A phenylalanine on a helix of the target, the SMC-Scp complex subunit ScpB from Leptotrichiaceae, sits between charged neighbours and a stretch of nonpolar surface. A 68-residue minibinder meets this site with two helices and a loop.

Target sequence, possibly a single domain: MKSDLEAILFISKESISLLELSSFFKVNEDEMKKVIEELVLEYKDKGINVCFENDEVFLKTNALKGEVIKNFFTPELKLRKLSKSAFEVLAVIAYKGPITKSEIEEIRSSGADHIIPILLEKKLIYVSGKKKALGNPNLYEVTQDFYAYLGIKDKEELLEFDKSNWLVKRKDEDENK

Starting binder: PTEDELEFIRAFRAFMDENAELYSWLVGEEGEEDDGEFDDPADQARYEAAAEAAKALIIRLVREFANR

This is the structural model for those sequences.
């Protein structure tokens, strides 16, 4: 069961629900959780982690491997030609991810139905989970490969704000900008 | 959407419009196949410059709006 789960996760491009896994393996959810949690622990220190969040299971690269991934993929991983709309969706996901399709569409005031599959296929975004809301919509985030392409290692480096001196700035100097 | 989110998307669109010639080497038509390679070294260099500008824009805008 555990090694079968590893193979399923390796092939999958999306997270897989606890319910789907327990149904497939014909075990109750507590038994399935036990196997998943064992796998999470076994992968804790490896180059790939198993993640279990909001009853969804998926693989991701270990956050500590951002530097080596960046160095390996540096100019060979490119932003290929994308439409302006695809760039907008990508930028919104980089800014506000984890985020749902409808939340992206609200920010853009435009649809994203045909764009999200393109970004998934190009491995610029992935399904990181499901939102606890009606319909359990997918949550999207940018990939580790995308961060490596930017020349940074993770979301914390992208959002780098309280580790710099910004806190001594500048709410009261908006007239000087 | 919040006011910061609306300002983010407006800033992104304004930058792309103001630099449309630079980004023309990066942006393609929707549904258009792309190979990302150009035979002419000058065309390849323009594509790479556009890609670097796009990276810098995403980092700068996300960081700027996250610190509001």
């Amino acid at each position: 069961m555990k090694s079968d789960l590893e193979a399923i996760l390796f092939i999958s491009k999306e997270s897989i629900s606890l319910l789907e896994l327990s149904s497939f393996f014909k075990v109750n959810e507590d038994e399935m959780k036990k196997v998943i949690e064992e796998l999470v622990l076994e992968y804790k220190d490896k180059g790939i982690n198993v993640c279990f969040e909001n009853d969804e299971v998926f693989l991701k690269t270990n956050a500590l491997k951002g530097e080596v991934i960046k160095n390996f993929f540096t100019p060979e991983l490119k932003l290929r030609k994308l439409s302006k709309s695809a760039f907008e969706v990508l930028a919104v996901i980089a800014y506000k991810g984890p985020i749902t399709k409808s939340e992206i569409e609200e920010i853009r005031s435009s649809g994203a139905d045909h764009i999200i599959p393109i970004l998934l296929e190009k491995k610029l975004i992935y399904v990181s989970g499901k939102k606890k809301a009606l319909g359990n919509p997918n949550l999207y985030e940018v990939t580790q490969d995308f961060y490596a392409y930017l020349g940074i290692k993770d979301k914390e480096e992208l959002l780098e704000f309280d580790k710099s001196n910004w806190l001594v700035k500048r709410k009261d100097e908006d007239e000087n900008k | 959407p919040t006011e910061d989110e609306l300002e983010f998307i407006r800033a992104f669109r304004a930058f792309m419009d103001e630099n449309a010639e630079l980004y023309s080497w990066l942006v393609g038509e929707e549904g258009e196949e792309d190979d990302g390679e150009f035979d002419d070294p000058a065309d390849q260099a323009r594509y790479e410059a556009a890609a670097e500008a796009a990276k810098a824009l995403i980092i700068r805008l996300v960081r700027e709006f996250a610190n509001r």

All structures and binding effects here are model predictions, not experimental findings. Replacements are always in the binder, and each mutant is built on and compared with the working design, the best so far.

Q: What do p.Ile58Thr and p.Asn67Tyr do to binding? In helix 3, these residues rest on target Phe146 and Phe161, respectively.

A: They impair predicted binding. Thr58 holds no steady contact, and Tyr67 lies against target Leu159. A smaller, polar residue at 58 may suit this nonpolar surface poorly.

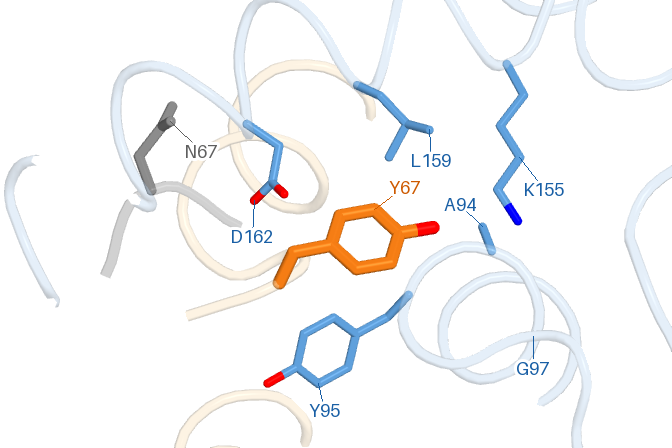
p.Asn67Tyr near target Tyr95 and Leu159, with the old side chain gray, the new one orange and target residues blue. Each close-up shows one of several predicted models, with close polar atoms joined by dashes; the text follows the consensus of the predictions, so the two can differ.

Q: Do p.Phe8Leu and p.Val62Leu affect binding? Phe8 in helix 1 covers target Ala91, Val92 and Tyr95; Val62 in helix 3 meets target Ala94, Tyr95 and Leu158.

A: They seem to: predicted binding weakens sharply. No reliable pose emerges. Both replacements stay hydrophobic, so shape probably matters around target Tyr95.

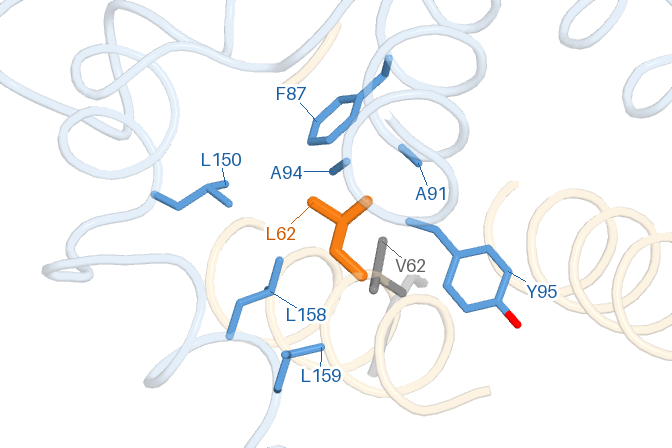
p.Val62Leu beside target Ala94, Tyr95 and Leu158.

Q: Would p.Glu5Asp and p.Arg13Ala raise or lower binding? In helix 1, Glu5 forms a salt bridge with target Lys96, and Arg13 forms one with target Glu88.

A: Lower it greatly, the model predicts. The binder cannot be placed confidently. Aspartate may be too short for its bridge, and alanine cannot form one.

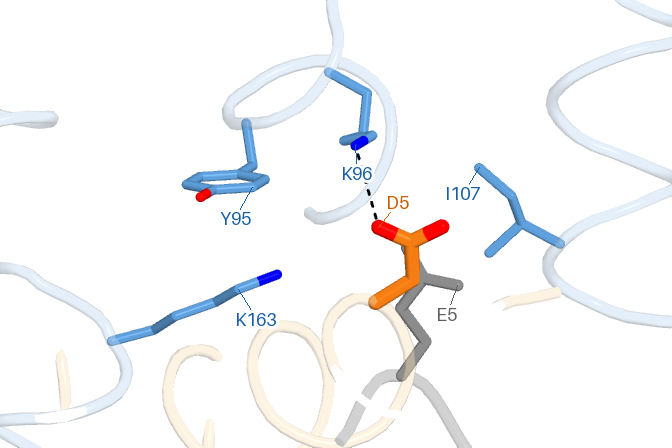
p.Glu5Asp near target Lys96 and Ile107.

Q: What do p.Leu26Tyr and p.Ile59Phe do? Leu26 in the loop touches target Leu79 and Phe87; Ile59 in helix 3 touches target Leu150 and Leu158.

A: They leave predicted binding about unchanged. The rings keep only target Leu79 and Leu158, respectively. New packing on target Phe87 by binder Met16, Ala54 and Ile58 may compensate.

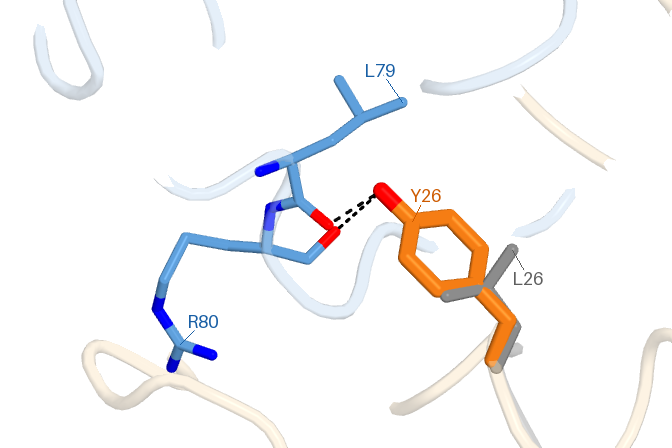
p.Leu26Tyr beside target Leu79 and Arg80.

Q: Do p.Ala51Thr and p.Phe65Tyr affect binding? In helix 3, Ala51 grazes target Tyr149 and Phe65 leans on target Tyr95.

A: Yes: predicted binding improves greatly, and this becomes the working design. Thr51 brushes target Phe87 and Tyr149, while Tyr65 stays on target Tyr95. The pose shifts, bringing binder Met16 onto target Lys84, and binder Phe38 and Tyr47 onto target Lys81. That resettling may explain the gain, which neither replacement can claim alone.

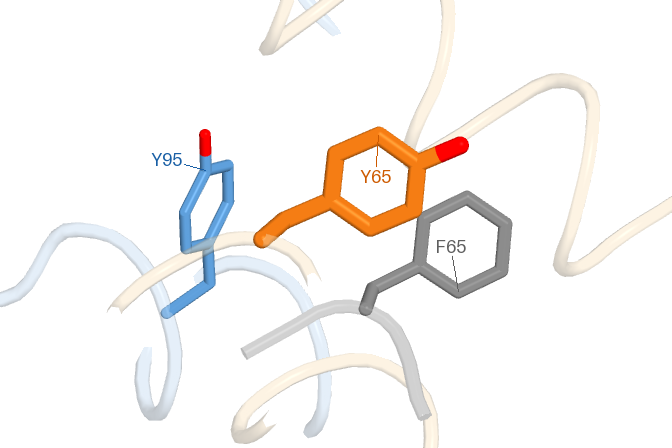
p.Phe65Tyr beside target Tyr95.

Q: Would p.Phe12Leu and p.Val27Leu raise or lower binding? Phe12 in helix 1 spans target Phe87, Glu88 and Ala91; Val27 in the loop meets target Lys81.

A: Neither, by prediction. In a shifted pose, Leu12 loses target Phe87, but Leu27 reaches it along with target Leu82 and Lys84, perhaps balancing the loss.

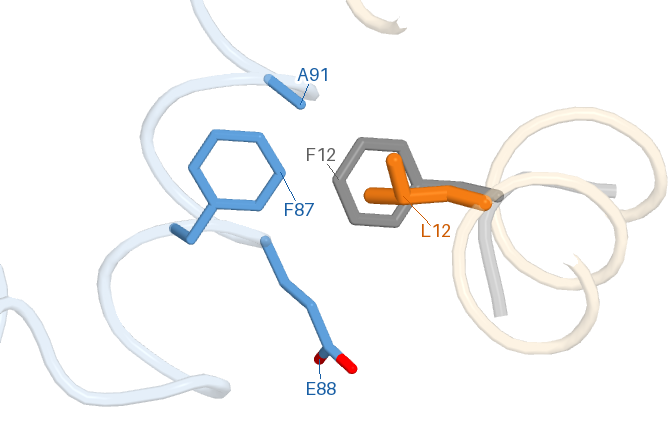
p.Phe12Leu beside target Phe87, Glu88 and Ala91.

Q: What do p.Glu5Phe and p.Tyr47Pro do? Glu5 pairs with target Lys96; Tyr47 in helix 3 touches target Lys81 and hydrogen-bonds to the backbone of target Leu82.

A: They severely impair predicted binding. No dependable pose is found. Phenylalanine cannot make the salt bridge, and proline may distort the helix.

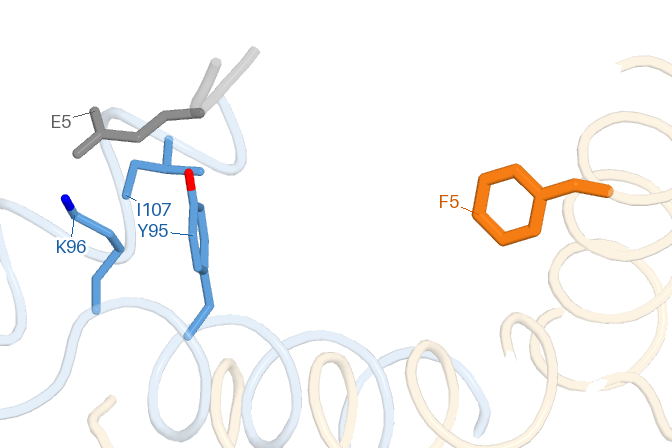
p.Glu5Phe near target Tyr95, Lys96 and Ile107.

Q: Do p.Leu26Phe and p.Tyr65Leu affect binding? Leu26 now lies against target Lys84 and Phe87, and Tyr65 against target Tyr95.

A: They appear to: predicted binding falls steeply. The pose moves, Phe26 only skims target Lys81, and binder Tyr47 loses its contacts. Leu65 still meets target Tyr95, though perhaps less snugly than a ring.

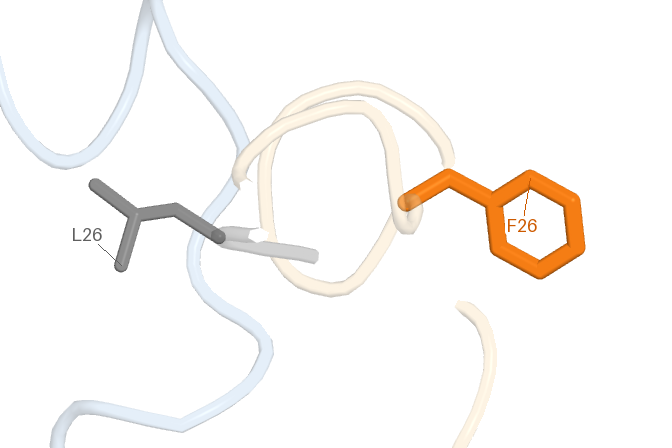
p.Leu26Phe, with no target residue close enough to draw.

Q: Would p.Leu26Val and p.Gln44Gly raise or lower binding? Leu26 covers target Lys84 and Phe87; Gln44 in helix 3 grazes target Lys78.

A: Lower it, according to the model. Val26 moves to target Lys81 and Ser83, and Gly44 has no lasting contact. Reduced cover of target Phe87 by the loop, or a helix loosened by glycine, could be responsible.

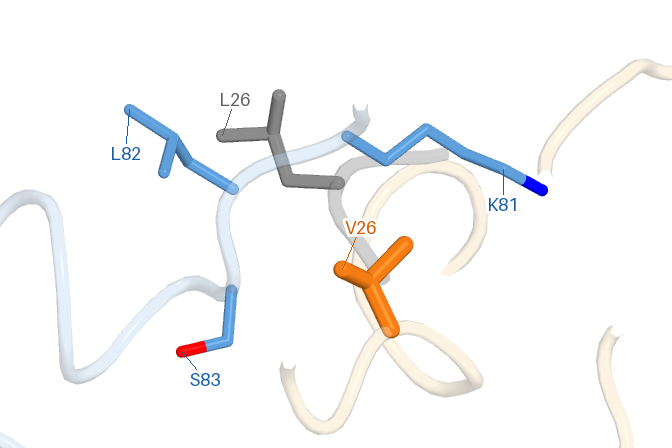
p.Leu26Val beside target Lys81, Leu82 and Ser83.

Q: What do p.Phe12Ala and p.Tyr23Arg do? Phe12 sits on target Phe87, Glu88 and Ala91; Tyr23 in helix 2 brushes target Lys84.

A: They greatly impair predicted binding. The pose shifts and neither new residue keeps a steady contact. Alanine probably leaves a gap that leucine could largely fill, and arginine may be repelled by target Lys84.

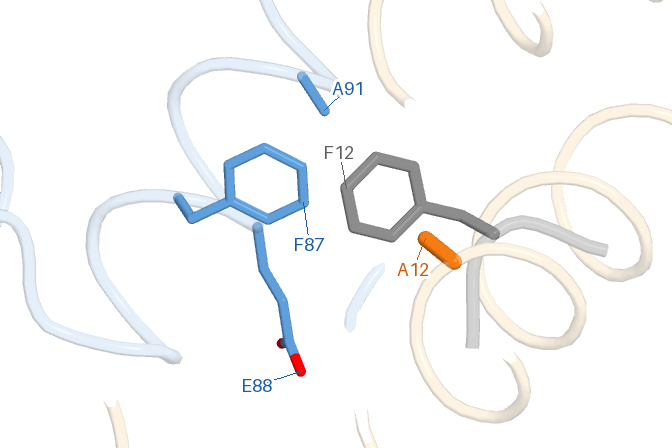
p.Phe12Ala near target Phe87, Glu88 and Ala91.

Q: Do p.Arg13Lys and p.Tyr23Leu affect binding? Arg13 pairs with target Glu88 and hydrogen-bonds to the backbone of target Arg108; Tyr23 skims target Lys84.

A: They seem to: predicted binding weakens. The pose changes and Leu23 makes no steady contact. Lys13 keeps the salt bridge but loses the backbone bond, suggesting that arginine's branched tip offers more than charge.

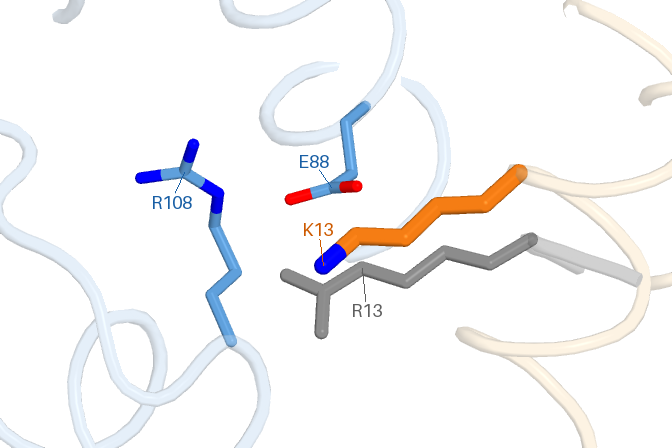
p.Arg13Lys near target Glu88 and Arg108.

Q: Would p.Glu5Arg and p.Glu29Arg raise or lower binding? Glu5 bridges to target Lys96; Glu29 in the loop lightly touches target Ser85.

A: The model expects a large drop. It gives no trustworthy pose. Both reversals bring positive charge toward target lysines, which likely repel it.

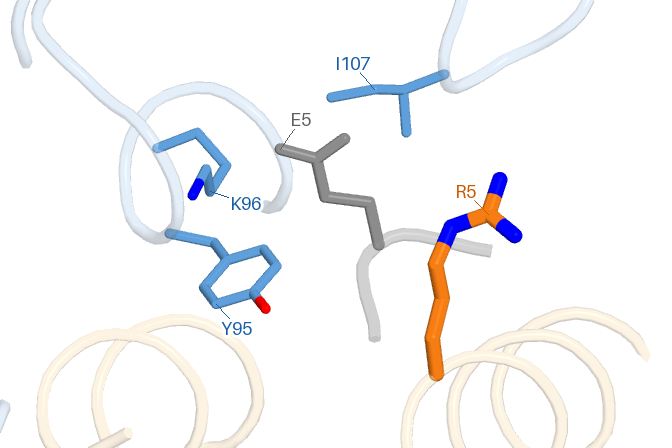
p.Glu5Arg near target Lys96 and Ile107.

Q: What do p.Thr51Asp and p.Ala54Phe do? Thr51 grazes target Phe87 and Tyr149; Ala54, a helical turn later, rests on target Phe87.

A: They leave predicted binding much the same. Asp51 hydrogen-bonds to target Tyr149, and Phe54 reaches target Leu79 as well as Phe87. The pose shifts, and losses elsewhere, including binder Phe8 on target Val92, may cancel these gains.

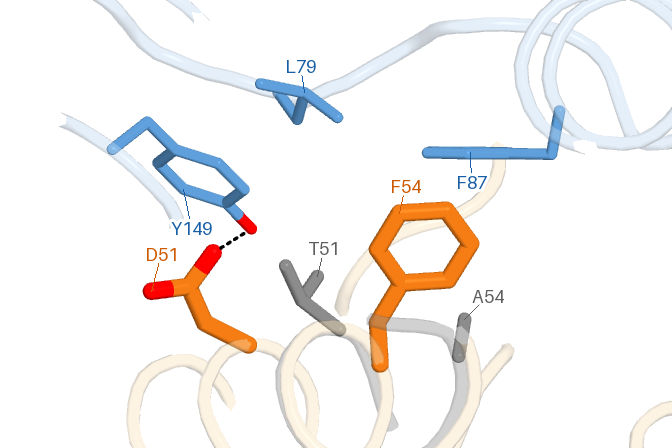
p.Ala54Phe and p.Thr51Asp beside target Leu79, Phe87 and Tyr149.

Q: Do p.Ser24Trp and p.Val27Asn affect binding? Ser24 in helix 2 brushes target Lys84, and Val27 touches target Lys81.

A: Apparently so: predicted binding weakens. Trp24 finds no steady partner, and Asn27 moves to target Lys84. These small contact changes do not clearly explain the decline.

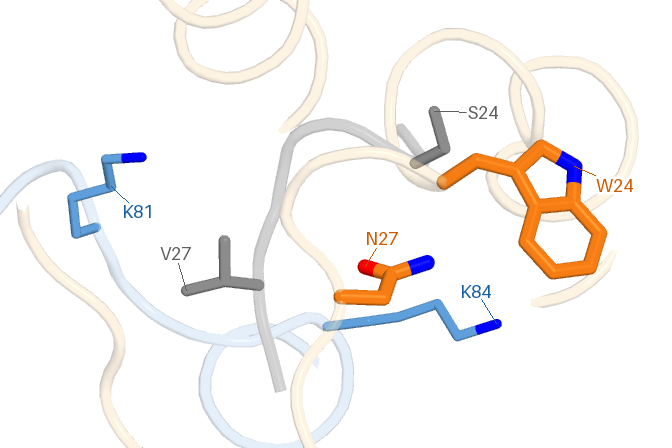
p.Val27Asn and p.Ser24Trp near target Lys81 and Lys84.

Q: Would p.Val27Pro and p.Tyr47Gly raise or lower binding? Both old residues touch target Lys81, and Tyr47 also bonds to the backbone of target Leu82.

A: Raise it, the model predicts, and this becomes the working design. Pro27 lies along target Lys81, Leu82 and Ser83, while Gly47 only grazes Lys81. Binder Glu29 gains a hydrogen bond to target Ser85, and binder Ile58 reaches target Leu90. Proline may stiffen the loop while glycine makes room, but their effects cannot be separated.

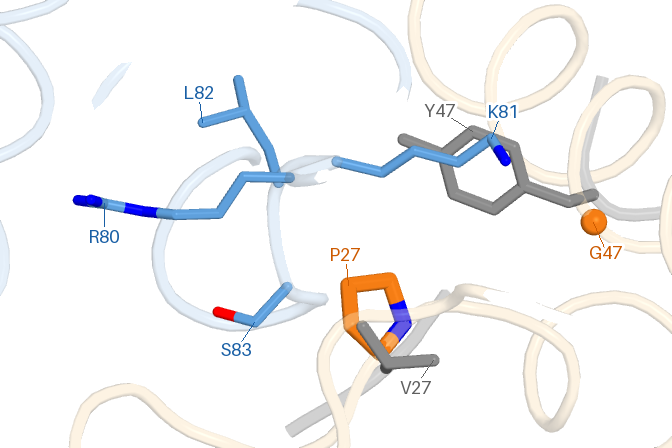
p.Val27Pro and p.Tyr47Gly near target Lys81, Leu82 and Ser83.

Q: What do p.Leu26Met and p.Glu29Gln do? Leu26 meets target Lys84 and Phe87; Glu29 hydrogen-bonds to target Ser85.

A: They impair predicted binding. Met26 keeps the same partners, but Gln29 trades target Ser85 for a bond from its own backbone to target Ser83. Losing negative charge near target lysines may contribute.

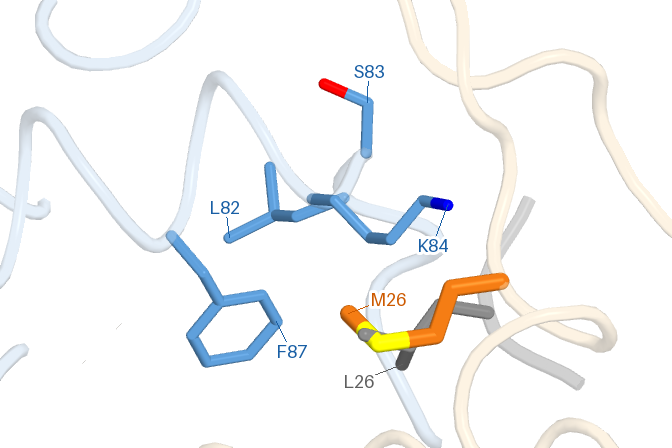
p.Leu26Met beside target Lys84 and Phe87.

Q: Do p.Ile9Leu and p.Tyr23Phe affect binding? Ile9 in helix 1 contacts target Glu88, Ile107 and Arg108; Tyr23 skims target Lys84.

A: They don't appear to in the prediction. Leu9 keeps those partners, probably because its size is similar, and Phe23 gives up only a marginal contact.

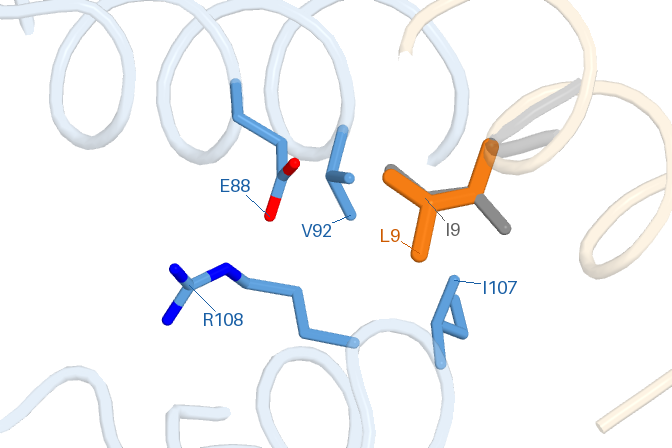
p.Ile9Leu beside target Glu88, Ile107 and Arg108.

The best design carries p.Val27Pro, p.Tyr47Gly, p.Ala51Thr and p.Phe65Tyr. Its predicted binding is far better than the starting binder's, with a confidently modelled interface.

Final binder: PTEDELEFIRAFRAFMDENAELYSWLPGEEGEEDDGEFDDPADQARGEAATEAAKALIIRLVREYANR

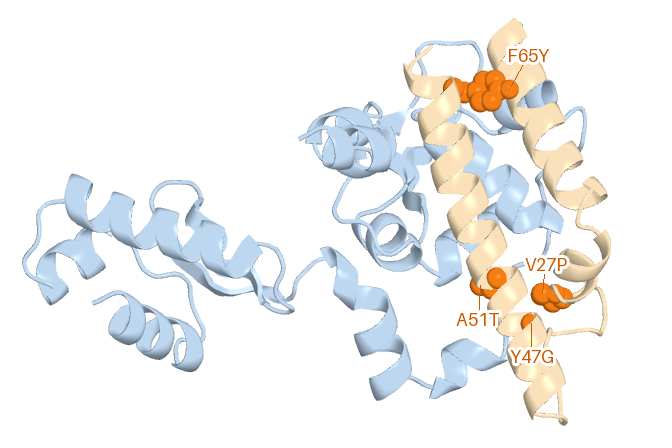
The final complex, with the target pale blue, the binder pale orange and side chains changed from the start as orange spheres.

Since replacements came in pairs, preferences at single positions remain inferences. The predictions favor hydrophobic cover of target Phe87, Ala91 and Tyr95: phenylalanine at binder position 8, phenylalanine or leucine at 12, valine at 62 and an aromatic ring, preferably tyrosine, at 65. Binder Ile58 and Ile59 extend this cover to target Leu90, Leu150 and Leu158.

At the edges, they favor binder Glu5 opposite target Lys96 and binder Arg13 opposite target Glu88, with binder Lys55 and Arg63 bonding to the target backbone. Along target Lys81 to Phe87, they favor binder Leu26, Pro27 and Glu29, accompanied by Gly47 and Thr51 in helix 3. They argue against shortening or reversing the salt-bridging side chains, hollowing out position 12, adding positive charge near target lysines, and putting proline at 47.